# Antibody substitutions against a Stephania TF-B3 domain-containing protein

The target was a TF-B3 domain-containing protein from Stephania: MAETNYQGLLGEPDMPNRMRRAIDKLAINDENPTWVGSKKVLGNDSKVRLGRLVLPGESKLDELLRAEEKGRSVYTKMVDGDGEVWELDFNYWPSLKRYVFKREWAKILKKFGVETGWIVQIWCFRSTQNKPCFGVNVVNPLVNQNF

The starting antibody Fv, numbered sequentially along each chain, was: VH: QVQLVQSGAEVKKPGSSVKVSCKASGGAISDHLISWVRQAPGQGLEWMGWIFRIPDDINYAQKFQGRVIITADESSNTAYMELNSLKSEDTAVYYCAKGPQYLDPDDGYVPDMYFEIWGQGTMVTVSS VL: DIVLTQTPLSLPVSLGDQASISCRSSQSLLDSDGDTYLHWYLQKPGQSPKLLIYKASNRFSGVPDRFSGSGSGTDFTLKISRVEAEDLGVYFCSQDLYLFTPTFGAGTKLELK

The predicted pose of the binder on its target:
Amino acid sequence: MAETNYQGLLGEPDMPNRMRRAIDKLAINDENPTWVGSKKVLGNDSKVRLGRLVLPGESKLDELLRAEEKGRSVYTKMVDGDGEVWELDFNYWPSLKRYVFKREWAKILKKFGVETGWIVQIWCFRSTQNKPCFGVNVVNPLVNQNF
Amino acid sequence: QVQLVQSGAEVKKPGSSVKVSCKASGGAISDHLISWVRQAPGQGLEWMGWIFRIPDDINYAQKFQGRVIITADESSNTAYMELNSLKSEDTAVYYCAKGPQYLDPDDGYVPDMYFEIWGQGTMVTVSS
Amino acid sequence: DIVLTQTPLSLPVSLGDQASISCRSSQSLLDSDGDTYLHWYLQKPGQSPKLLIYKASNRFSGVPDRFSGSGSGTDFTLKISRVEAEDLGVYFCSQDLYLFTPTFGAGTKLELK
């Protein structure tokens, strides 16, 4: 990989400024977003038709979420790298032990032109209604988007 | 051959609920994505939602969100669709249907929503 | 949601006629995987729908070769080369380009003159 495009194993990336500001407007007072992790976009994650992102197993979300938040169709919010707020159909698949961003992930794919091999960067925060919400940034690792 | 057999016709009052069953034979219900589709008298078809037992994924059409519950019971090899808070506009024939699916080792499944097999339909009449 | 518009709504025929039914989509049904997610069903009176054509042009198992599907993008056609009595009923197109929002056309009734 070209050194200028690499963000891999250095830990938590800087959150985009527009995303930070949008999260500050939604988040419960005094709560900073928690870094969840990243995922390399797989072939099926990149398909608009399927409209879902399957998060990696053994997620930090296991610790961050209450039992009732690990269900089917937990409707909440997602903030993208531009600070745009989306409705989110958040799910847990118990047979695979995977968290899933459904439906509105297709809009992220379309807005940013996400392809297989891109990186998704995920944070979790609590809304003023104490619901789990997400910051979701997408990065093309071969093209520098923020220099 | 997989076949889908549905429960019998029902007459319901507004405000009540209905639970339609769809029993699979010739294969396990857990191996199939089961959709529910309804058809009001003299009208077209309207998709309501689906269940895919592995990975245990359920989706509802936005119109029915909050009123429909779709489940499956492996021990009886039966899928169910429950529609709550019935209105006269819910008078329809309710179908269960299945299409093909492909299990992707990386992502669990890749369904198609062209329905190869349909249940016989269940007439639900909602009237006072 | 993707709107499917079928024409005509009613198609009177004589047995032995060629029949042609149109389905137009409000957006392209071609996916990046190269497949076109448009399907055709026949519903005979008092029966469940039955699959005829999947992914625009593929005949489902057991469907006679007098049925053919064609089209790409937004404009699709179902043709019956020689209408038989068992072909009478209502024809529906459907799409599942987006898995969470499948939709159906309003139907075309194929009926005797």

Nothing was measured in the laboratory; all structures and binding effects were predicted by computation.

## Trial 1: heavy-chain P111->V

The model indicated that heavy-chain P111->V left the interface intact, and the starting design remained the parent, the best design so far. Both residues at this CDR-H3 position hydrogen-bonded to target R49 through the backbone, which probably made the proline ring dispensable.

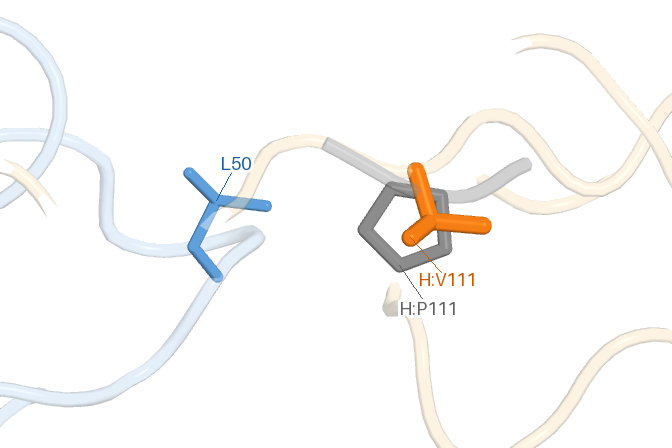
Heavy-chain P111->V near target L50, with the old side chain gray, the new one orange and the target blue. Dashes in these pictures mark polar contacts in a single prediction; only those that persist from model to model count as bonds in the text.

## Trial 2: heavy-chain L103->Y

Versus the parent, the heavy-chain L103->Y variant was predicted to be the stronger binder, and it became the new parent. Neither side chain at this CDR-H3 position touched the target consistently. Further along the loop, V110 came to rest against target L50, while Y109 left target W93. The benefit may have been indirect, but the contacts did not establish its cause.

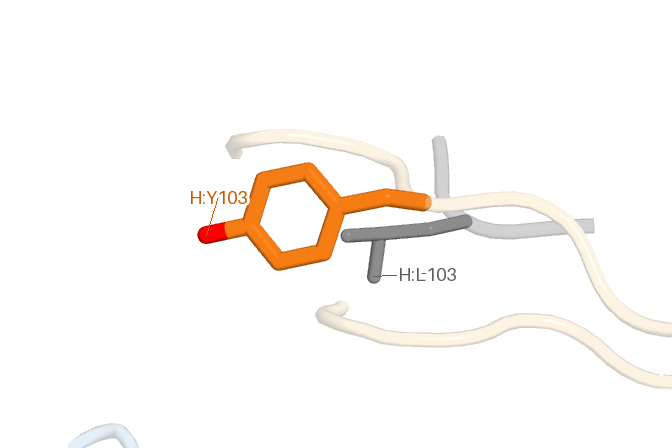
Heavy-chain L103->Y, with no target residue near enough to be drawn.

## Trial 3: heavy-chain P55->D

When the heavy-chain P55->D variant was set against the parent, its computed binding was indistinguishable, and it was not kept. In CDR-H2, proline had lain against target W93 and L96. Aspartate touched target W93 and P94 and hydrogen-bonded to the backbone and side chain of target S95, which heavy-chain Y103 now also reached. However, heavy-chain D56, D57 and I58 lost packing contacts, perhaps offsetting the gains.

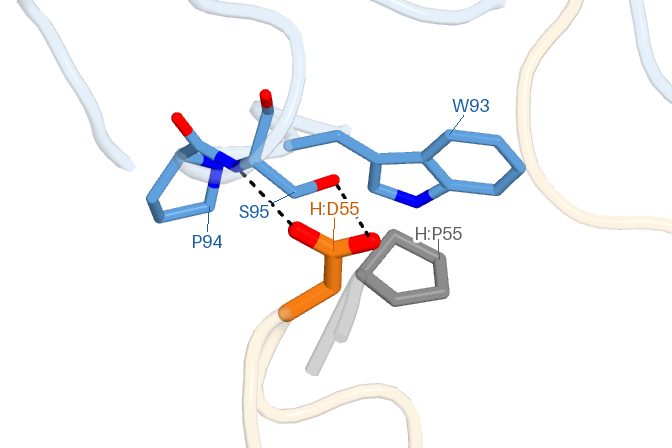
Heavy-chain P55->D beside target W93, P94 and S95, with the old binder overlaid on the new pose.

## Trial 4: light-chain L99->Y

The predicted effect of light-chain L99->Y was weaker binding, so leucine stayed. This CDR-L3 residue had packed against target R49 and shared a backbone hydrogen bond with it. Tyrosine kept that bond but lay against target G51, K102 and R103, hydrogen-bonding to K102. Meanwhile, light-chain F100 lost contact with target G51 and K102, and light-chain D96 lost its backbone bond to target R49. The larger ring apparently competed for a surface its neighbour already covered.

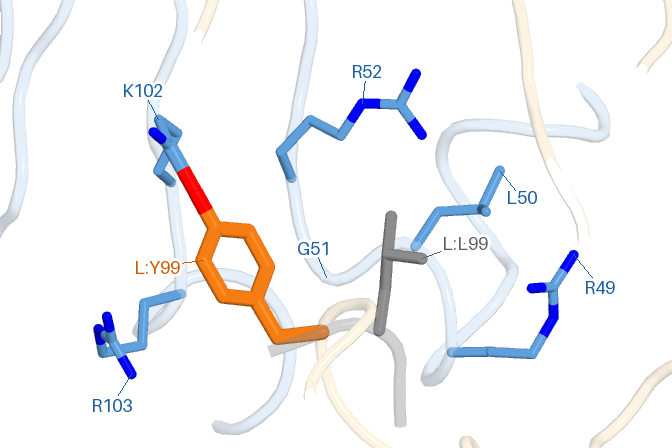
Light-chain L99->Y among target R49, G51, K102 and R103.

## Trial 5: heavy-chain D57->Y

According to the model, heavy-chain D57->Y greatly weakened the interface, and it was discarded. The CDR-H2 aspartate had rested on target W93 and formed a salt bridge with target K102. The variant could not be placed reliably, so its contacts were unknown, although loss of the charge pair was a plausible cause.

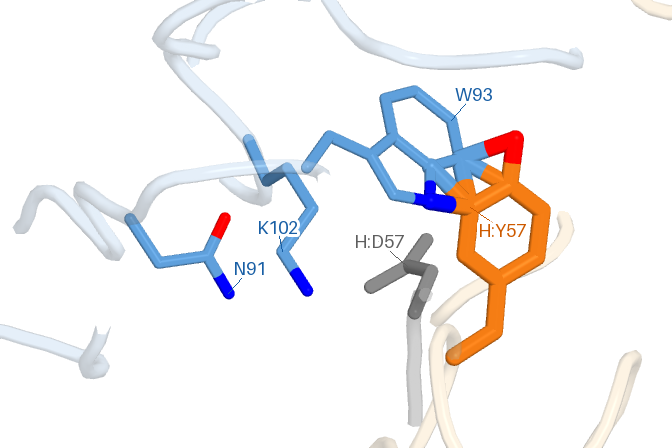
Heavy-chain D57->Y with target N91, W93 and K102.

## Trial 6: heavy-chain D56->N

Compared with the parent, the heavy-chain D56->N variant was expected to be a far weaker binder and was dropped. Asparagine preserved this CDR-H2 residue's contact with target P94 but not its salt bridge to target R72. Heavy-chain P55 also lost its packing on target W93 and L96, as did heavy-chain I58 on target R72. Since the amide is about the size of the acid, charge may have been what held the loop in position.

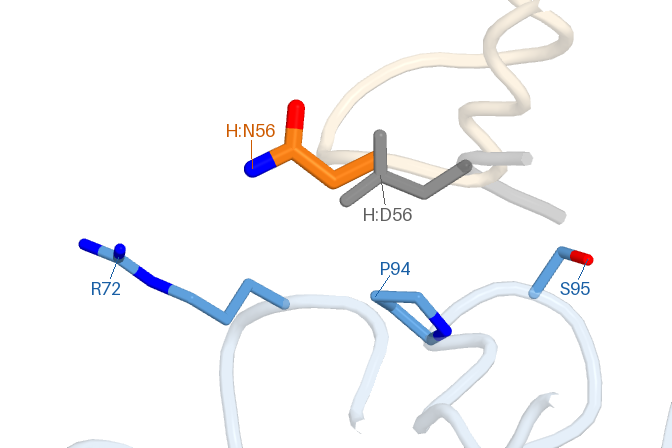
Heavy-chain D56->N near target R72, P94 and S95.

## Trial 7: heavy-chain Y102->E

Set against the parent, the heavy-chain Y102->E variant showed much the same predicted binding, and tyrosine was retained. This CDR-H3 side chain had only grazed target N44 and K47, and glutamate found no lasting partner. A nearby lysine was evidently not enough to make an added acid useful.

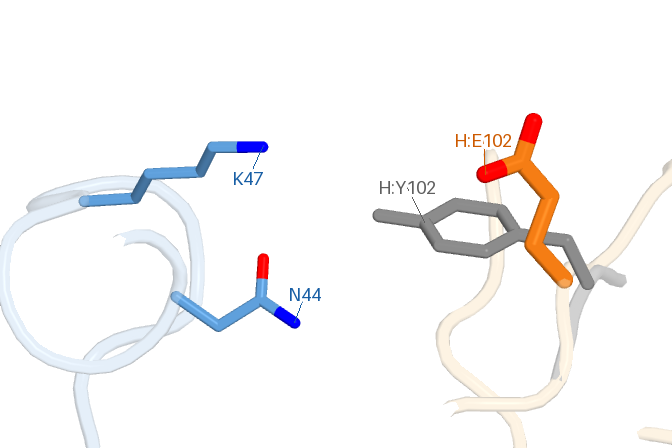
Heavy-chain Y102->E near target N44 and K47.

## Trial 8: heavy-chain D107->S

The expected effect of heavy-chain D107->S was stronger binding, and it joined heavy-chain L103->Y in the parent. The CDR-H3 aspartate had hydrogen-bonded to target N44 but sat close to the negative charge of target D45. Serine hydrogen-bonded to target R52 instead, probably relieving repulsion while keeping a polar contact. Heavy-chain D106 also gained a salt bridge to target K39, which may have helped, although it now lay near target D45 itself.

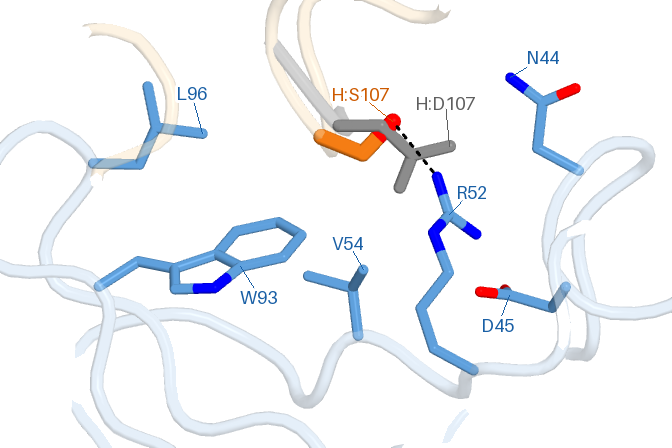
Heavy-chain D107->S among target N44, D45, R52 and W93.

## Trial 9: heavy-chain D106->E

In the model, heavy-chain D106->E left the interface about as strong as before, so the parent stood. Both acids at this CDR-H3 position paired with target K39 and touched target L42. The longer glutamate also reached target V54 and avoided target D45, without evident benefit. The shared charge pair may have mattered more than side-chain length.

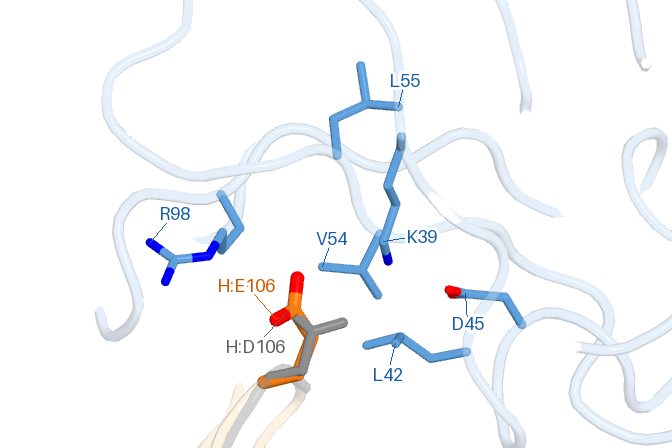
Heavy-chain D106->E among target K39, L42, D45 and V54.

## Trial 10: heavy-chain D57->I

Relative to the parent, the heavy-chain D57->I variant was predicted to bind far more weakly and was rejected. Isoleucine still lay against target W93 but could not form the salt bridge to target K102. Heavy-chain I58 lost contact with target R72, and heavy-chain N59 and light-chain F100 lost contacts with target R103. Hydrophobic packing seemed a poor replacement for the charge.

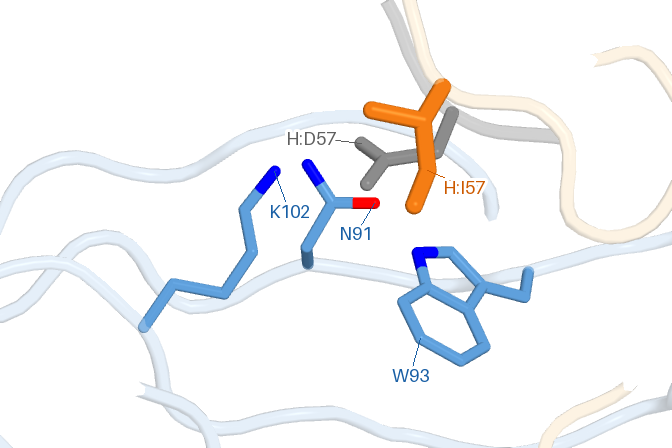
Heavy-chain D57->I beside target N91, W93 and K102.

## Trial 11: heavy-chain D57->Y and Y102->T

When the variant with heavy-chain D57->Y and Y102->T was compared with the parent, its computed binding was far inferior, and neither substitution was kept. Y57 packed against target W93 and K102 without the salt bridge. T102 made no stable contact, whereas Y102 in this parent had hydrogen-bonded to target N44. The substitution at 57 was the likelier cause, having been very damaging alone in trial 5.

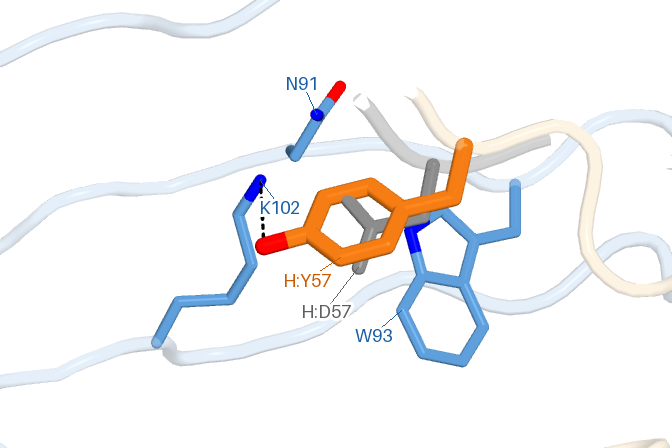
Heavy-chain D57->Y next to target N91, W93 and K102.

## Trial 12: heavy-chain D57->N

The modelled effect of heavy-chain D57->N was much weaker binding, so aspartate stayed. Asparagine hydrogen-bonded to target K102 but gave up the salt bridge and the packing on target W93, and heavy-chain I58 again left target R72. Aromatic, aliphatic and amide replacements had all fared badly, pointing to the negative charge as the property that mattered.

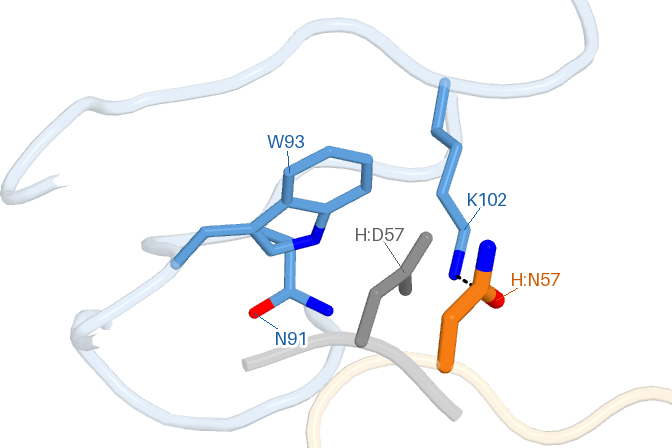
Heavy-chain D57->N with target N91, W93 and K102.

## Trial 13: heavy-chain P55->D and light-chain L97->M

The model indicated that heavy-chain P55->D with light-chain L97->M strengthened the interface, and both entered the parent. D55 kept proline's contact with target W93 and took over from heavy-chain D56 the packing on target P94 and the hydrogen bonds to target S95. Heavy-chain Y103 gained a hydrogen bond to the target S95 backbone, and heavy-chain S107 one to target N44. In CDR-L3, methionine only brushed target R49, as leucine had.

A carboxylate suits the backbone amide and hydroxyl of a serine, but P55->D alone had made no clear difference in an earlier parent. Neither substitution could therefore be credited separately.

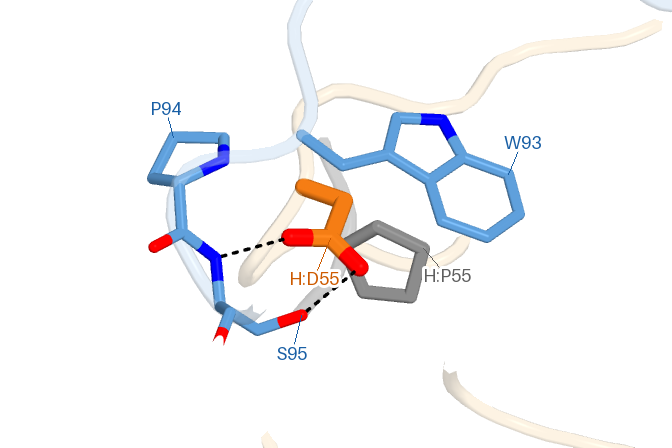
Heavy-chain P55->D beside target W93, P94 and S95, with the old binder superimposed on the new pose.

## Trial 14: light-chain M97->L and L99->V

Versus the parent, the variant with light-chain M97->L and L99->V was predicted to bind about equally well, and it was not adopted. Position 97 still only grazed target R49. Valine preserved leucine's backbone bond to target R49 and its packing on target R49 and L50, suggesting that a smaller aliphatic group could serve where tyrosine had not.

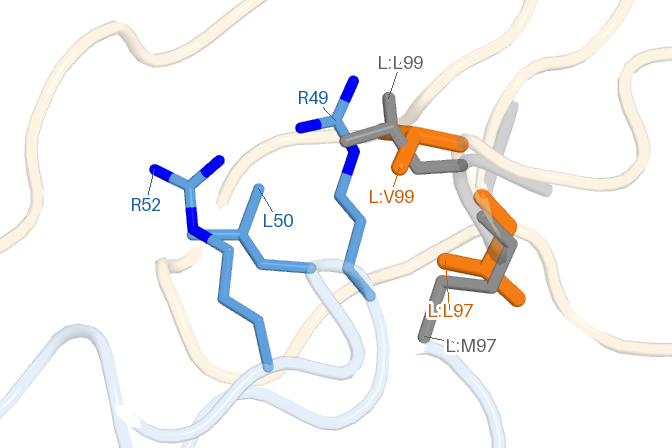
Light-chain L99->V and M97->L near target R49, L50 and R52.

## The final design

The best design came from trial 13 and carried heavy-chain P55->D, L103->Y and D107->S with light-chain L97->M. It was predicted to bind far better than the starting antibody, through a confidently modelled interface.

Its sequence was: VH: QVQLVQSGAEVKKPGSSVKVSCKASGGAISDHLISWVRQAPGQGLEWMGWIFRIDDDINYAQKFQGRVIITADESSNTAYMELNSLKSEDTAVYYCAKGPQYYDPDSGYVPDMYFEIWGQGTMVTVSS VL: DIVLTQTPLSLPVSLGDQASISCRSSQSLLDSDGDTYLHWYLQKPGQSPKLLIYKASNRFSGVPDRFSGSGSGTDFTLKISRVEAEDLGVYFCSQDMYLFTPTFGAGTKLELK

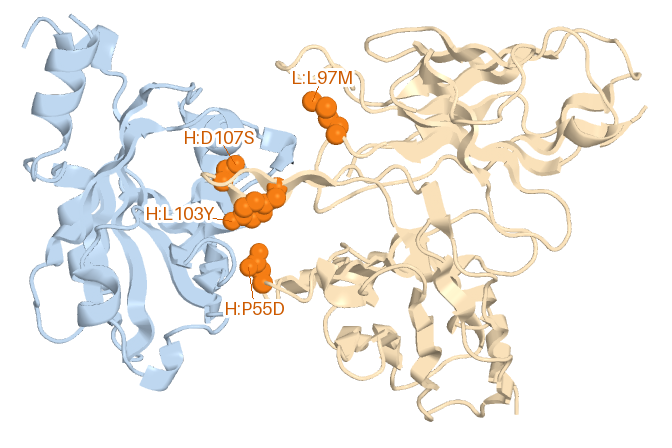
The final complex, with the target pale blue, the binder pale orange and the side chains that differ from the start shown as orange spheres.

## What the target wanted from a binder

The predictions favored acids facing the target's basic residues, most clearly heavy-chain D57 opposite target K102. Heavy-chain D112 and light-chain D96 paired with target R49, and light-chain D33 with target K47, although these positions were never varied.

In the favored design, heavy-chain D55 and Y103 supplied hydrogen bonds to target S95, and a small, neutral, polar residue suited heavy-chain 107, near target N44, D45 and R52. Aromatic and aliphatic groups supplied packing: heavy-chain Y109 on target W93, heavy-chain V110 and light-chain L99 on target L50, and light-chain F100 on target G51 and R103. Heavy-chain 102, 106 and 111 tolerated the single substitutions tried.

The predictions argued against a bulky ring at light-chain 99, an acid at heavy-chain 107 and, above all, an uncharged residue at heavy-chain 57. Neutralizing heavy-chain D56 was also very costly in an earlier parent, though its salt bridge was not seen in the final interface.